Side-chain changes in a minibinder against a Micromonospora cellulose binding domain

The target is a cellulose binding domain-containing protein from Micromonospora, and the sequence used may be a single domain of it. Its site is a surface of beta strands and adjoining loops, with aromatic, acidic and small polar side chains.

Target sequence: MNVLAPGGHRGLGVLGPPRRSPSPPASTCALRFSKDTDWGNGYVATVEIVNTGASALDGWTLTWTWPTGWQQVSSGWSANWSQVGTEVRVTSTPDNRRLAAGGGSTSAGFVGTYSGPNVLPGAFRLNGTVCTTR

Starting minibinder, 82 residues: MSFEELEEKLERLMNMSPSDPEFERELREVKRDFEELEEEYYDDEEYQEELQMFIGMIIALEKKLRRFKRRLRKAREKEDDD

Folding the sequences together gives this model.
Amino acid sequence: MNVLAPGGHRGLGVLGPPRRSPSPPASTCALRFSKDTDWGNGYVATVEIVNTGASALDGWTLTWTWPTGWQQVSSGWSANWSQVGTEVRVTSTPDNRRLAAGGGSTSAGFVGTYSGPNVLPGAFRLNGTVCTTR
Amino acid sequence: MSFEELEEKLERLMNMSPSDPEFERELREVKRDFEELEEEYYDDEEYQEELQMFIGMIIALEKKLRRFKRRLRKAREKEDDD
């Protein structure tokens, strides 16, 4: 066989440029997740929330889904923390609800626990918008 | 009972603003209390998880205070430039 009948072709230059994949939309937030210490089935972590968008925020909700069923927020500070199933919800306080456009930031922290692999969430959302992670 | 007392002090600090004039003093007190517990229990395997949790909470509080002091210094430098 076979084919590549004659040669297949007219010099395999693709007639137009390949279609370019679009770049992902720029995020309007960034999230840094830092583990301060870990003792094998628990840890303390800090999340830093940065508003990289063009509009100030007044009130924010940070959410993520744990990849595993054994990852828990045990307690948290500098925000209102809750978890239902694998869904974590972190909401602003009166003291930190204002995040200026173009880099306004705040931090919150928590004690987490786990009984199997402690895997970072695949995405963090601020007011529903996926953040870049740092 | 002193583990429980330290945990209560740490929880109070976690919910306190670093701009509160008592924050830094109470954080120093908590650090001294932790050092006493650590000295007594540093090699007791039963308590290692609790000691590690307290260390992490203290580190987080120290970061919170340092960030506040940095913001305060920047605000003062900006005022001086006017």

The binder meets the site mainly through helix 3, which holds every position changed below except Met14 of helix 1. At the outset, binder Glu49, Gln52 and Met53 lie against target Trp39, and binder Met14 and Ala60 against target Trp77. Binder Lys63 and Arg67 pair with target Asp36 and Glu48. Every structure here, and every gain, loss or neutral effect, is a computational estimate and not a measurement. Each candidate is compared with the parent sequence, the best design up to that point.

Candidate 1 is G56V/R67Q. Binder Gly56 grazes target Thr37 and Val44, while Arg67 forms a salt bridge with target Glu48 and a hydrogen bond with Ser105. Predicted affinity falls sharply, and the model finds no reliable placement for the binder. Valine may need room that glycine leaves free, but the two changes are not separated.

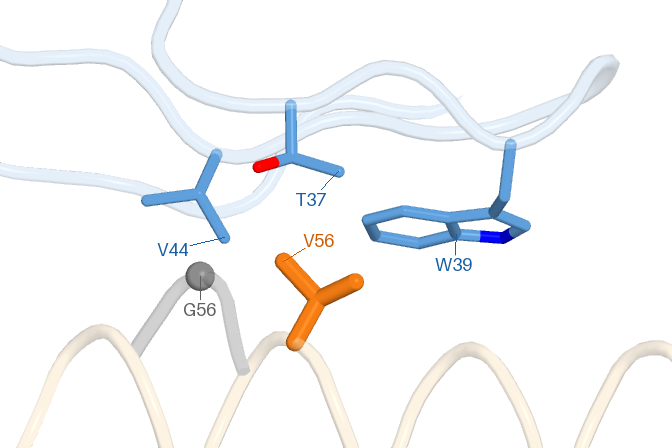
G56V beside target Thr37, Trp39 and Val44, with the old side chain gray, the new one orange and target residues blue. Each close-up shows one of several predicted models, with close polar atoms joined by dashes; only those that persist from model to model count as bonds in the text.

Candidate 2, M14F/M57Y, replaces two methionines. Met14 rests on target Trp77, and Met57 lightly touches Val44 and Trp77. This is a much poorer predicted binder, with no dependable docking. One possibility is that a rigid ring cannot follow the tryptophan surface as flexible Met14 does.

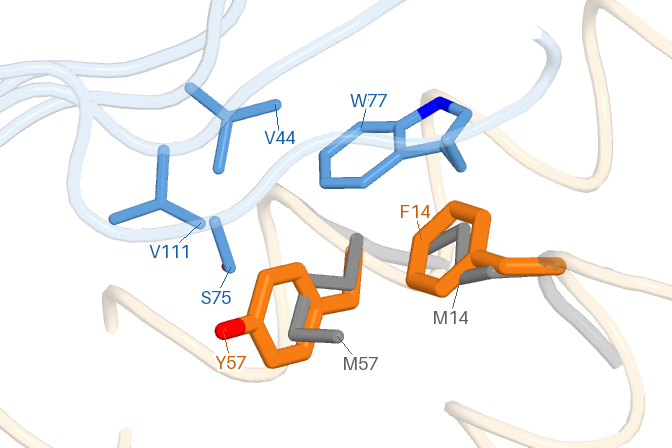
M14F/M57Y overlaid on the parent's pose, near target Val44, Trp77 and Val111.

Candidate 3 is E49I/R67E. Glu49 lies against target Trp39 and hydrogen bonds to Asn41, and Arg67 pairs with target Glu48. The combination is expected to hurt, and its binding geometry is uncertain. Both changes remove a polar interaction, but neither can be singled out.

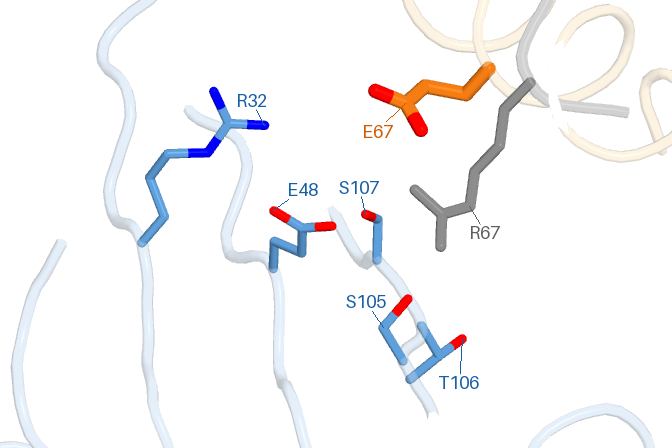
R67E among target Arg32, Glu48, Ser105 and Ser107.

In candidate 4, Q52M/A60K, the old residues each touch a target tryptophan, Gln52 at Trp39 and Ala60 at Trp77. The pair is predicted to be severely damaging and yields no trustworthy complex. A long, charged lysine may fit badly where alanine's methyl group meets the ring, though the methionine could contribute too.

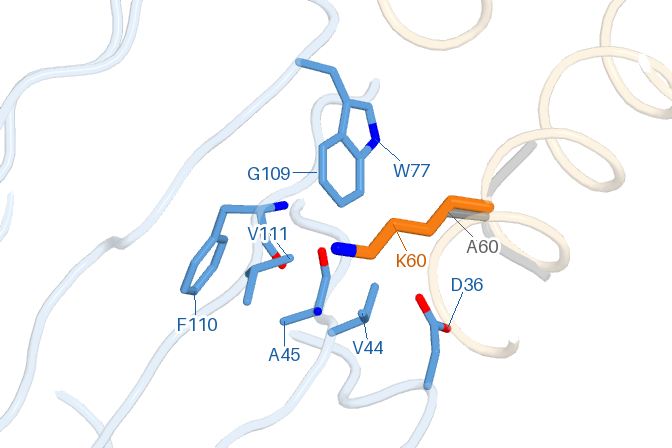
A60K superimposed on the parent's pose, near target Val44, Trp77 and Val111.

Candidate 5, E49Y/M57Y, puts tyrosines in place of Glu49, which contacts target Trp39 and Asn41, and Met57, which skims Val44 and Trp77. Predicted affinity falls. The binder cannot be positioned with confidence, so there are no contacts to explain the loss.

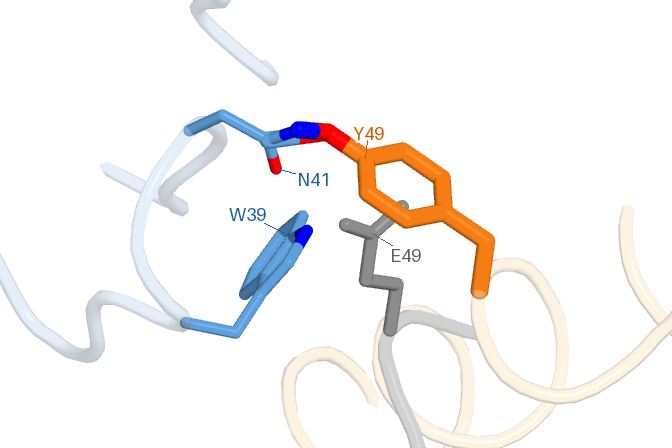
E49Y next to target Trp39 and Asn41.

Candidate 6 is G56Y/I59T. Gly56 sits close to target Thr37 and Val44, and Ile59 leans on Asp36. These changes are expected to hurt greatly, and no convincing arrangement emerges. Both replacements of Gly56 have now accompanied a large predicted loss, which suggests that the helix runs too near the strands here to admit a bulky side chain.

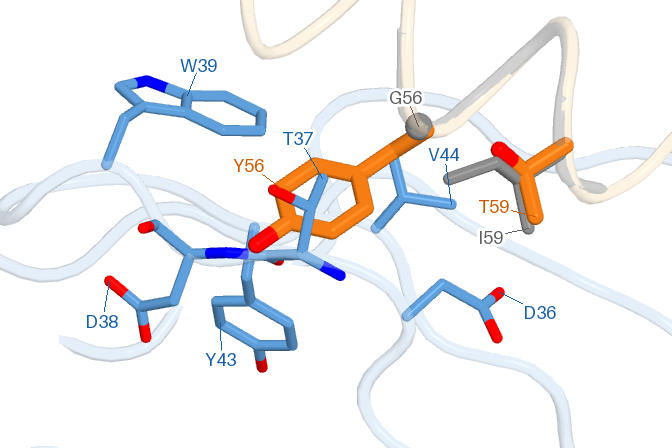
G56Y/I59T laid over the parent's pose, near target Asp36, Thr37 and Val44.

Candidate 7, E49D/Q52Y, alters two residues that lie on target Trp39, of which Glu49 also hydrogen bonds to Asn41. It is a better predicted binder and becomes the parent sequence. Asp49 keeps the Trp39 contact without the Asn41 bond. Tyr52 lies against Trp39 and has a backbone hydrogen bond with target Thr37, and binder Ile55 now meets Thr37 too. A closer fit along this strand may explain the gain, which belongs to the pair.

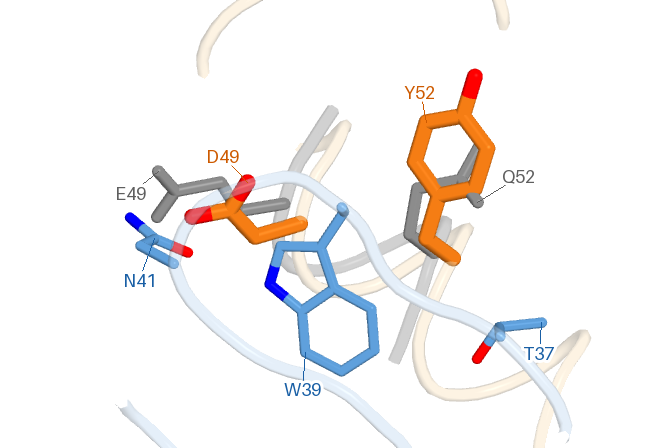
Q52Y/E49D with target Thr37, Trp39 and Asn41.

Candidate 8 is M53Y/R67H. Met53 touches target Trp39 and Val111. In the new parent, Arg67 lies along target Glu48, forms a salt bridge with it and hydrogen bonds to Ser107. Predicted affinity drops steeply, leaving the docking unresolved. Tyrosine may be too broad for the methionine's space, or histidine may be poorly shaped to reach the polar partners.

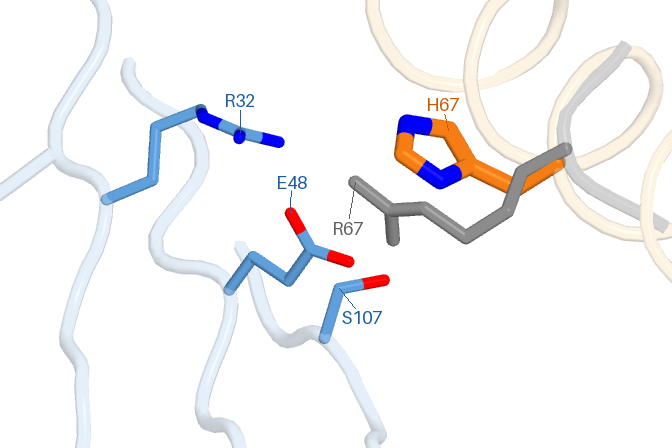
R67H overlaid on the parent's pose, near target Arg32, Glu48 and Ser107.

Candidate 9, M53F/M57V, changes Met53, against target Trp39 and Val111, and Met57, now resting on Trp77. The result is a far poorer predicted binder without a credible placement. Both new residues are hydrophobic, so shape is the likelier problem. A ring at position 53 is again a suspect, although it is never tested alone.

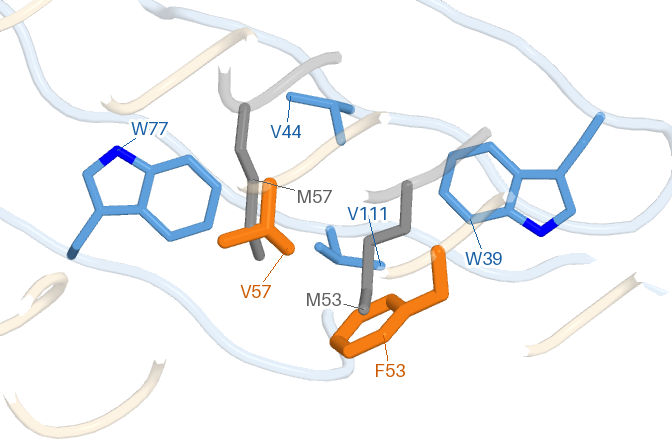
M53F/M57V among target Trp39, Val44, Trp77 and Val111.

Candidate 10 makes the single change D49K, reversing the charge of a residue on target Trp39. It is predicted to be damaging. Lys49 still touches Trp39, so the contacts do not explain the decline. A short or acidic side chain may suit this spot better than a long, basic one.

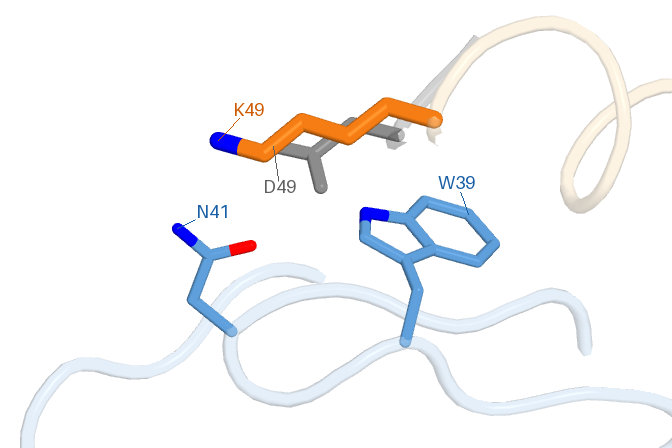
D49K beside target Trp39 and Asn41.

Candidate 11 is M57F, at the methionine that rests on target Trp77. The change is predicted to be tolerated, with essentially level affinity, and the parent sequence stays. Phe57 reaches Val44 and Val111 as well as Trp77. A ring can apparently fit here, so size alone is unlikely to explain the M57Y candidates, but the wider contact brings no predicted benefit.

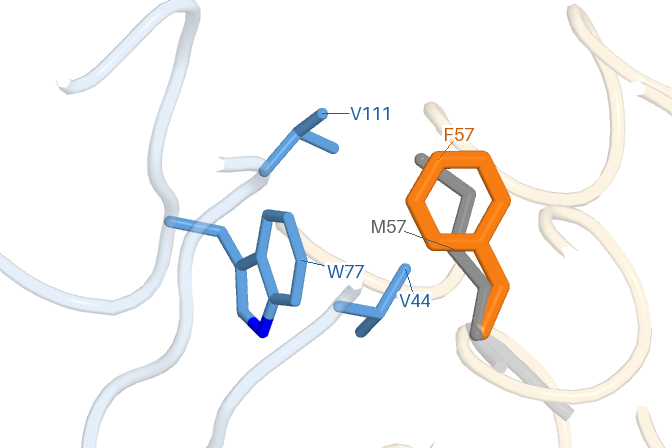
M57F with target Val44, Trp77 and Val111.

Candidate 12 is D49L/Y52V. Both old residues lie on target Trp39, and Tyr52 has the backbone hydrogen bond with Thr37. Predicted affinity falls a long way, and the modelled complex is unreliable. Valine is short and branches next to the backbone, so it may cover Trp39 poorly and weaken the helix. The leucine's share is unknown.

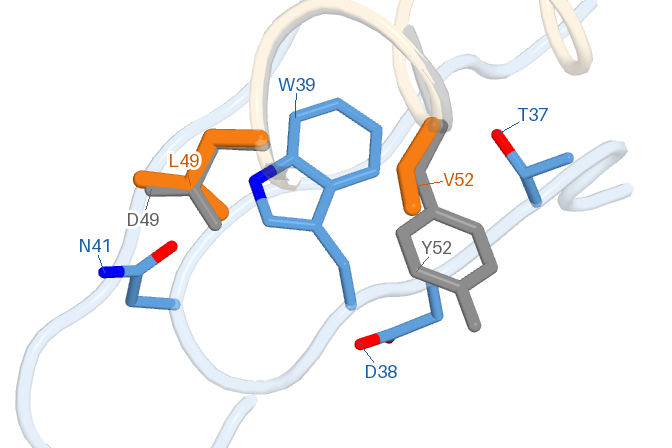
Y52V/D49L superimposed on the parent's pose, near target Thr37, Trp39 and Asn41.

Candidate 13, I59R/K63V, changes the residues around target Asp36, where Ile59 supplies packing and Lys63 a salt bridge. This is expected to hurt. Arg59 hydrogen bonds to the Asp36 backbone, Val63 makes no lasting target contact, and binder Arg67 stops packing against Glu48. The new hydrogen bond seems a poor trade for the lost ion pair and packing.

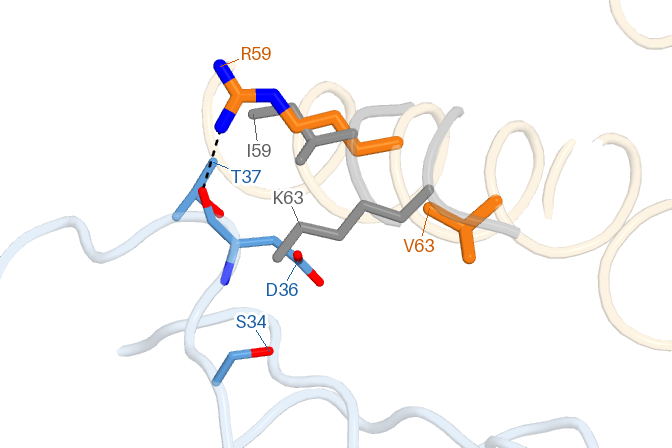
I59R/K63V near target Ser34, Asp36 and Thr37.

Candidate 14 is M14W/K63H. Met14 lies on target Trp77 and in this parent has a backbone hydrogen bond with Ser78, while Lys63 pairs with Asp36. The changes are predicted to be heavily damaging, and the binder has no well-defined position. Tryptophan could crowd Trp77, and histidine, shorter and mostly uncharged, is a weak substitute in a salt bridge.

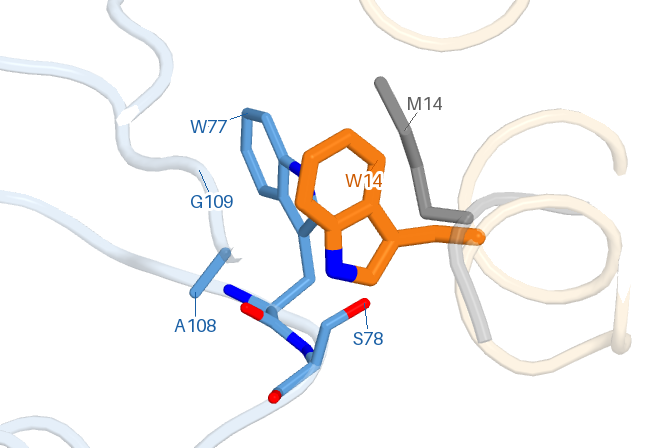
M14W laid over the parent's pose, near target Trp77, Ser78 and Gly109.

Candidate 15, D49T/R67E, replaces Asp49 on target Trp39 and Arg67, the partner of target Glu48 and Ser107. Predicted affinity holds about steady, and the parent sequence is kept. Thr49 still touches Trp39. Glu67 retains the Ser107 hydrogen bond despite sitting near the like-charged Glu48. Unless the threonine masks a cost, the arginine's salt bridge seems dispensable, which shifts suspicion in candidate 3 toward E49I.

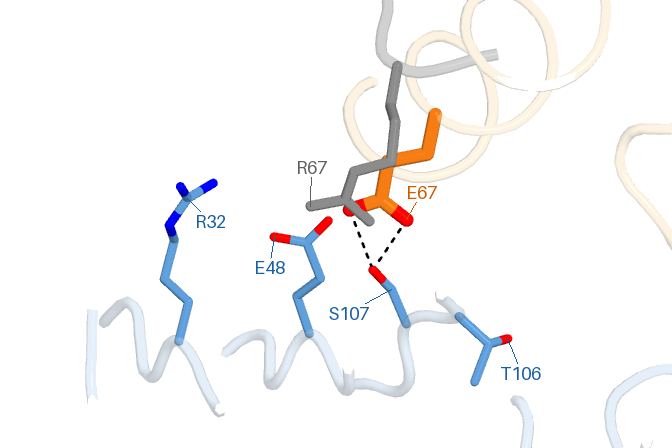
R67E with target Arg32, Glu48, Thr106 and Ser107.

Candidate 16 tests M14R alone, at the contact with target Trp77 and Ser78. It is a much poorer predicted binder, for which no secure docking is found. This loss can be assigned to position 14. Together with the phenylalanine and tryptophan candidates, it suggests a need for a slim, flexible, nonpolar side chain.

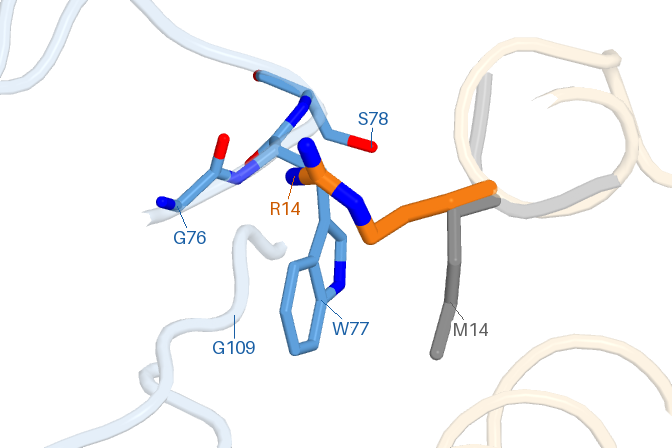
M14R overlaid on the parent's pose, near target Gly76, Trp77 and Ser78.

Candidate 17 is Y52L/K64E. Tyr52 contacts target Trp39 and Thr37, and Lys64 now only brushes Ser78. Predicted affinity rises, and both changes are carried forward. Leu52 preserves the Trp39 packing and the backbone hydrogen bond with Thr37, so a ring appears unnecessary. Glu64 lightly touches Ser78, Ser107, Ala108 and Gly109. Binder Lys63 gains contact with target Thr46, while Met14 loses its Ser78 bond and Ile55 its packing on Thr37. The helix may be seated slightly differently, but the contacts do not say which change matters.

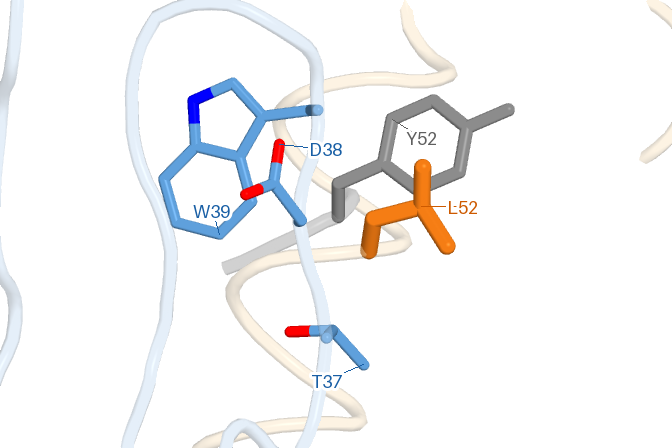
Y52L beside target Thr37, Asp38 and Trp39.

Candidate 18 is R67Q by itself. Arg67 lies against target Glu48, Thr106 and Ser107, with a salt bridge to the glutamate and a hydrogen bond to the serine. The change is predicted to be advantageous and joins the parent sequence. Gln67 hydrogen bonds to Glu48 and to both the side chain and backbone of Ser107, and still touches Thr106. An amide can both donate and accept hydrogen bonds, which probably suits this polar patch. The result also points to G56V as the trouble in candidate 1, although the parent differed then.

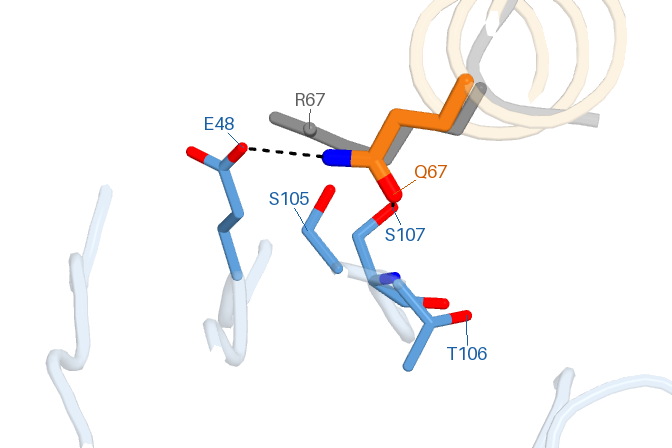
R67Q among target Glu48, Ser105, Thr106 and Ser107.

Candidate 19 is I55D/R71K. Ile55 is only in glancing contact with target Thr37, and Arg71 hydrogen bonds to the backbone of Ser105. The pair is expected to help and is retained. Asp55 settles against Thr37, and Lys71 keeps the Ser105 bond. A small polar residue may suit the threonine's surroundings, though either change could supply the gain.

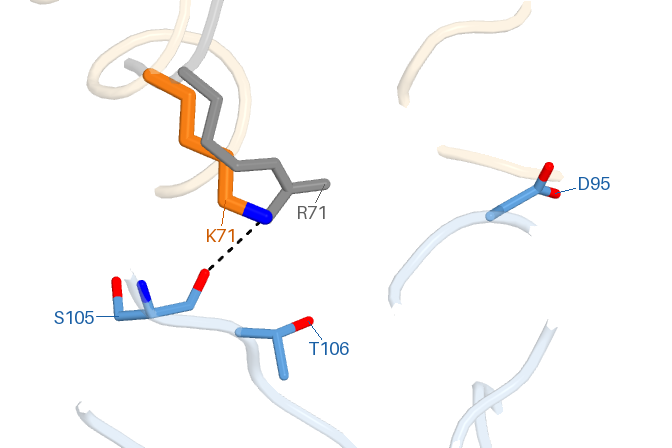
R71K near target Asp95, Ser105 and Thr106.

Candidate 19 is the best design overall, a far better predicted binder than the start, with a confidently modelled interface. Its net changes are E49D/Q52L/I55D/K64E/R67Q/R71K.

Final sequence: MSFEELEEKLERLMNMSPSDPEFERELREVKRDFEELEEEYYDDEEYQDELLMFDGMIIALEKELRQFKRKLRKAREKEDDD

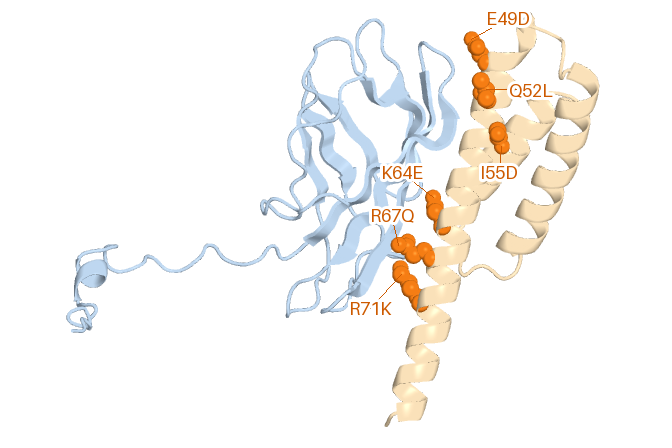
The whole final complex, with the target pale blue, the binder pale orange and side chains that differ from the start as orange spheres.

In this complex, binder Glu64 hydrogen bonds to target Trp77 and Ser78, and Gln67 also reaches Ser105. Binder Arg70 forms a salt bridge with target Glu48, and binder Ser17 touches target Asp95.

The predictions favor a binder that fits closely around the two tryptophans and meets the neighboring strands with polar groups. At target Trp39 and Thr37, they favor a short polar residue such as aspartate at binder position 49, leucine at 52, methionine at 53 and aspartate at 55. At target Trp77, they favor methionine at 14, with methionine or phenylalanine at 57. Target Asp36 is best served by Ile59 and Lys63. Across the serine-rich patch and Glu48, the favored set is Glu64, Gln67 and Lys71, and glutamine over arginine at 67 is the one predicted gain traced to a single change.

The clearest things to avoid are arginine at 14 and lysine at 49, each predicted to hurt on its own. Evidence from paired changes also argues for keeping Gly56 and Ala60 small and Lys63 charged, and against rings at 14 and 53, large hydrophobic residues at 49, valine at 52 and tyrosine at 57.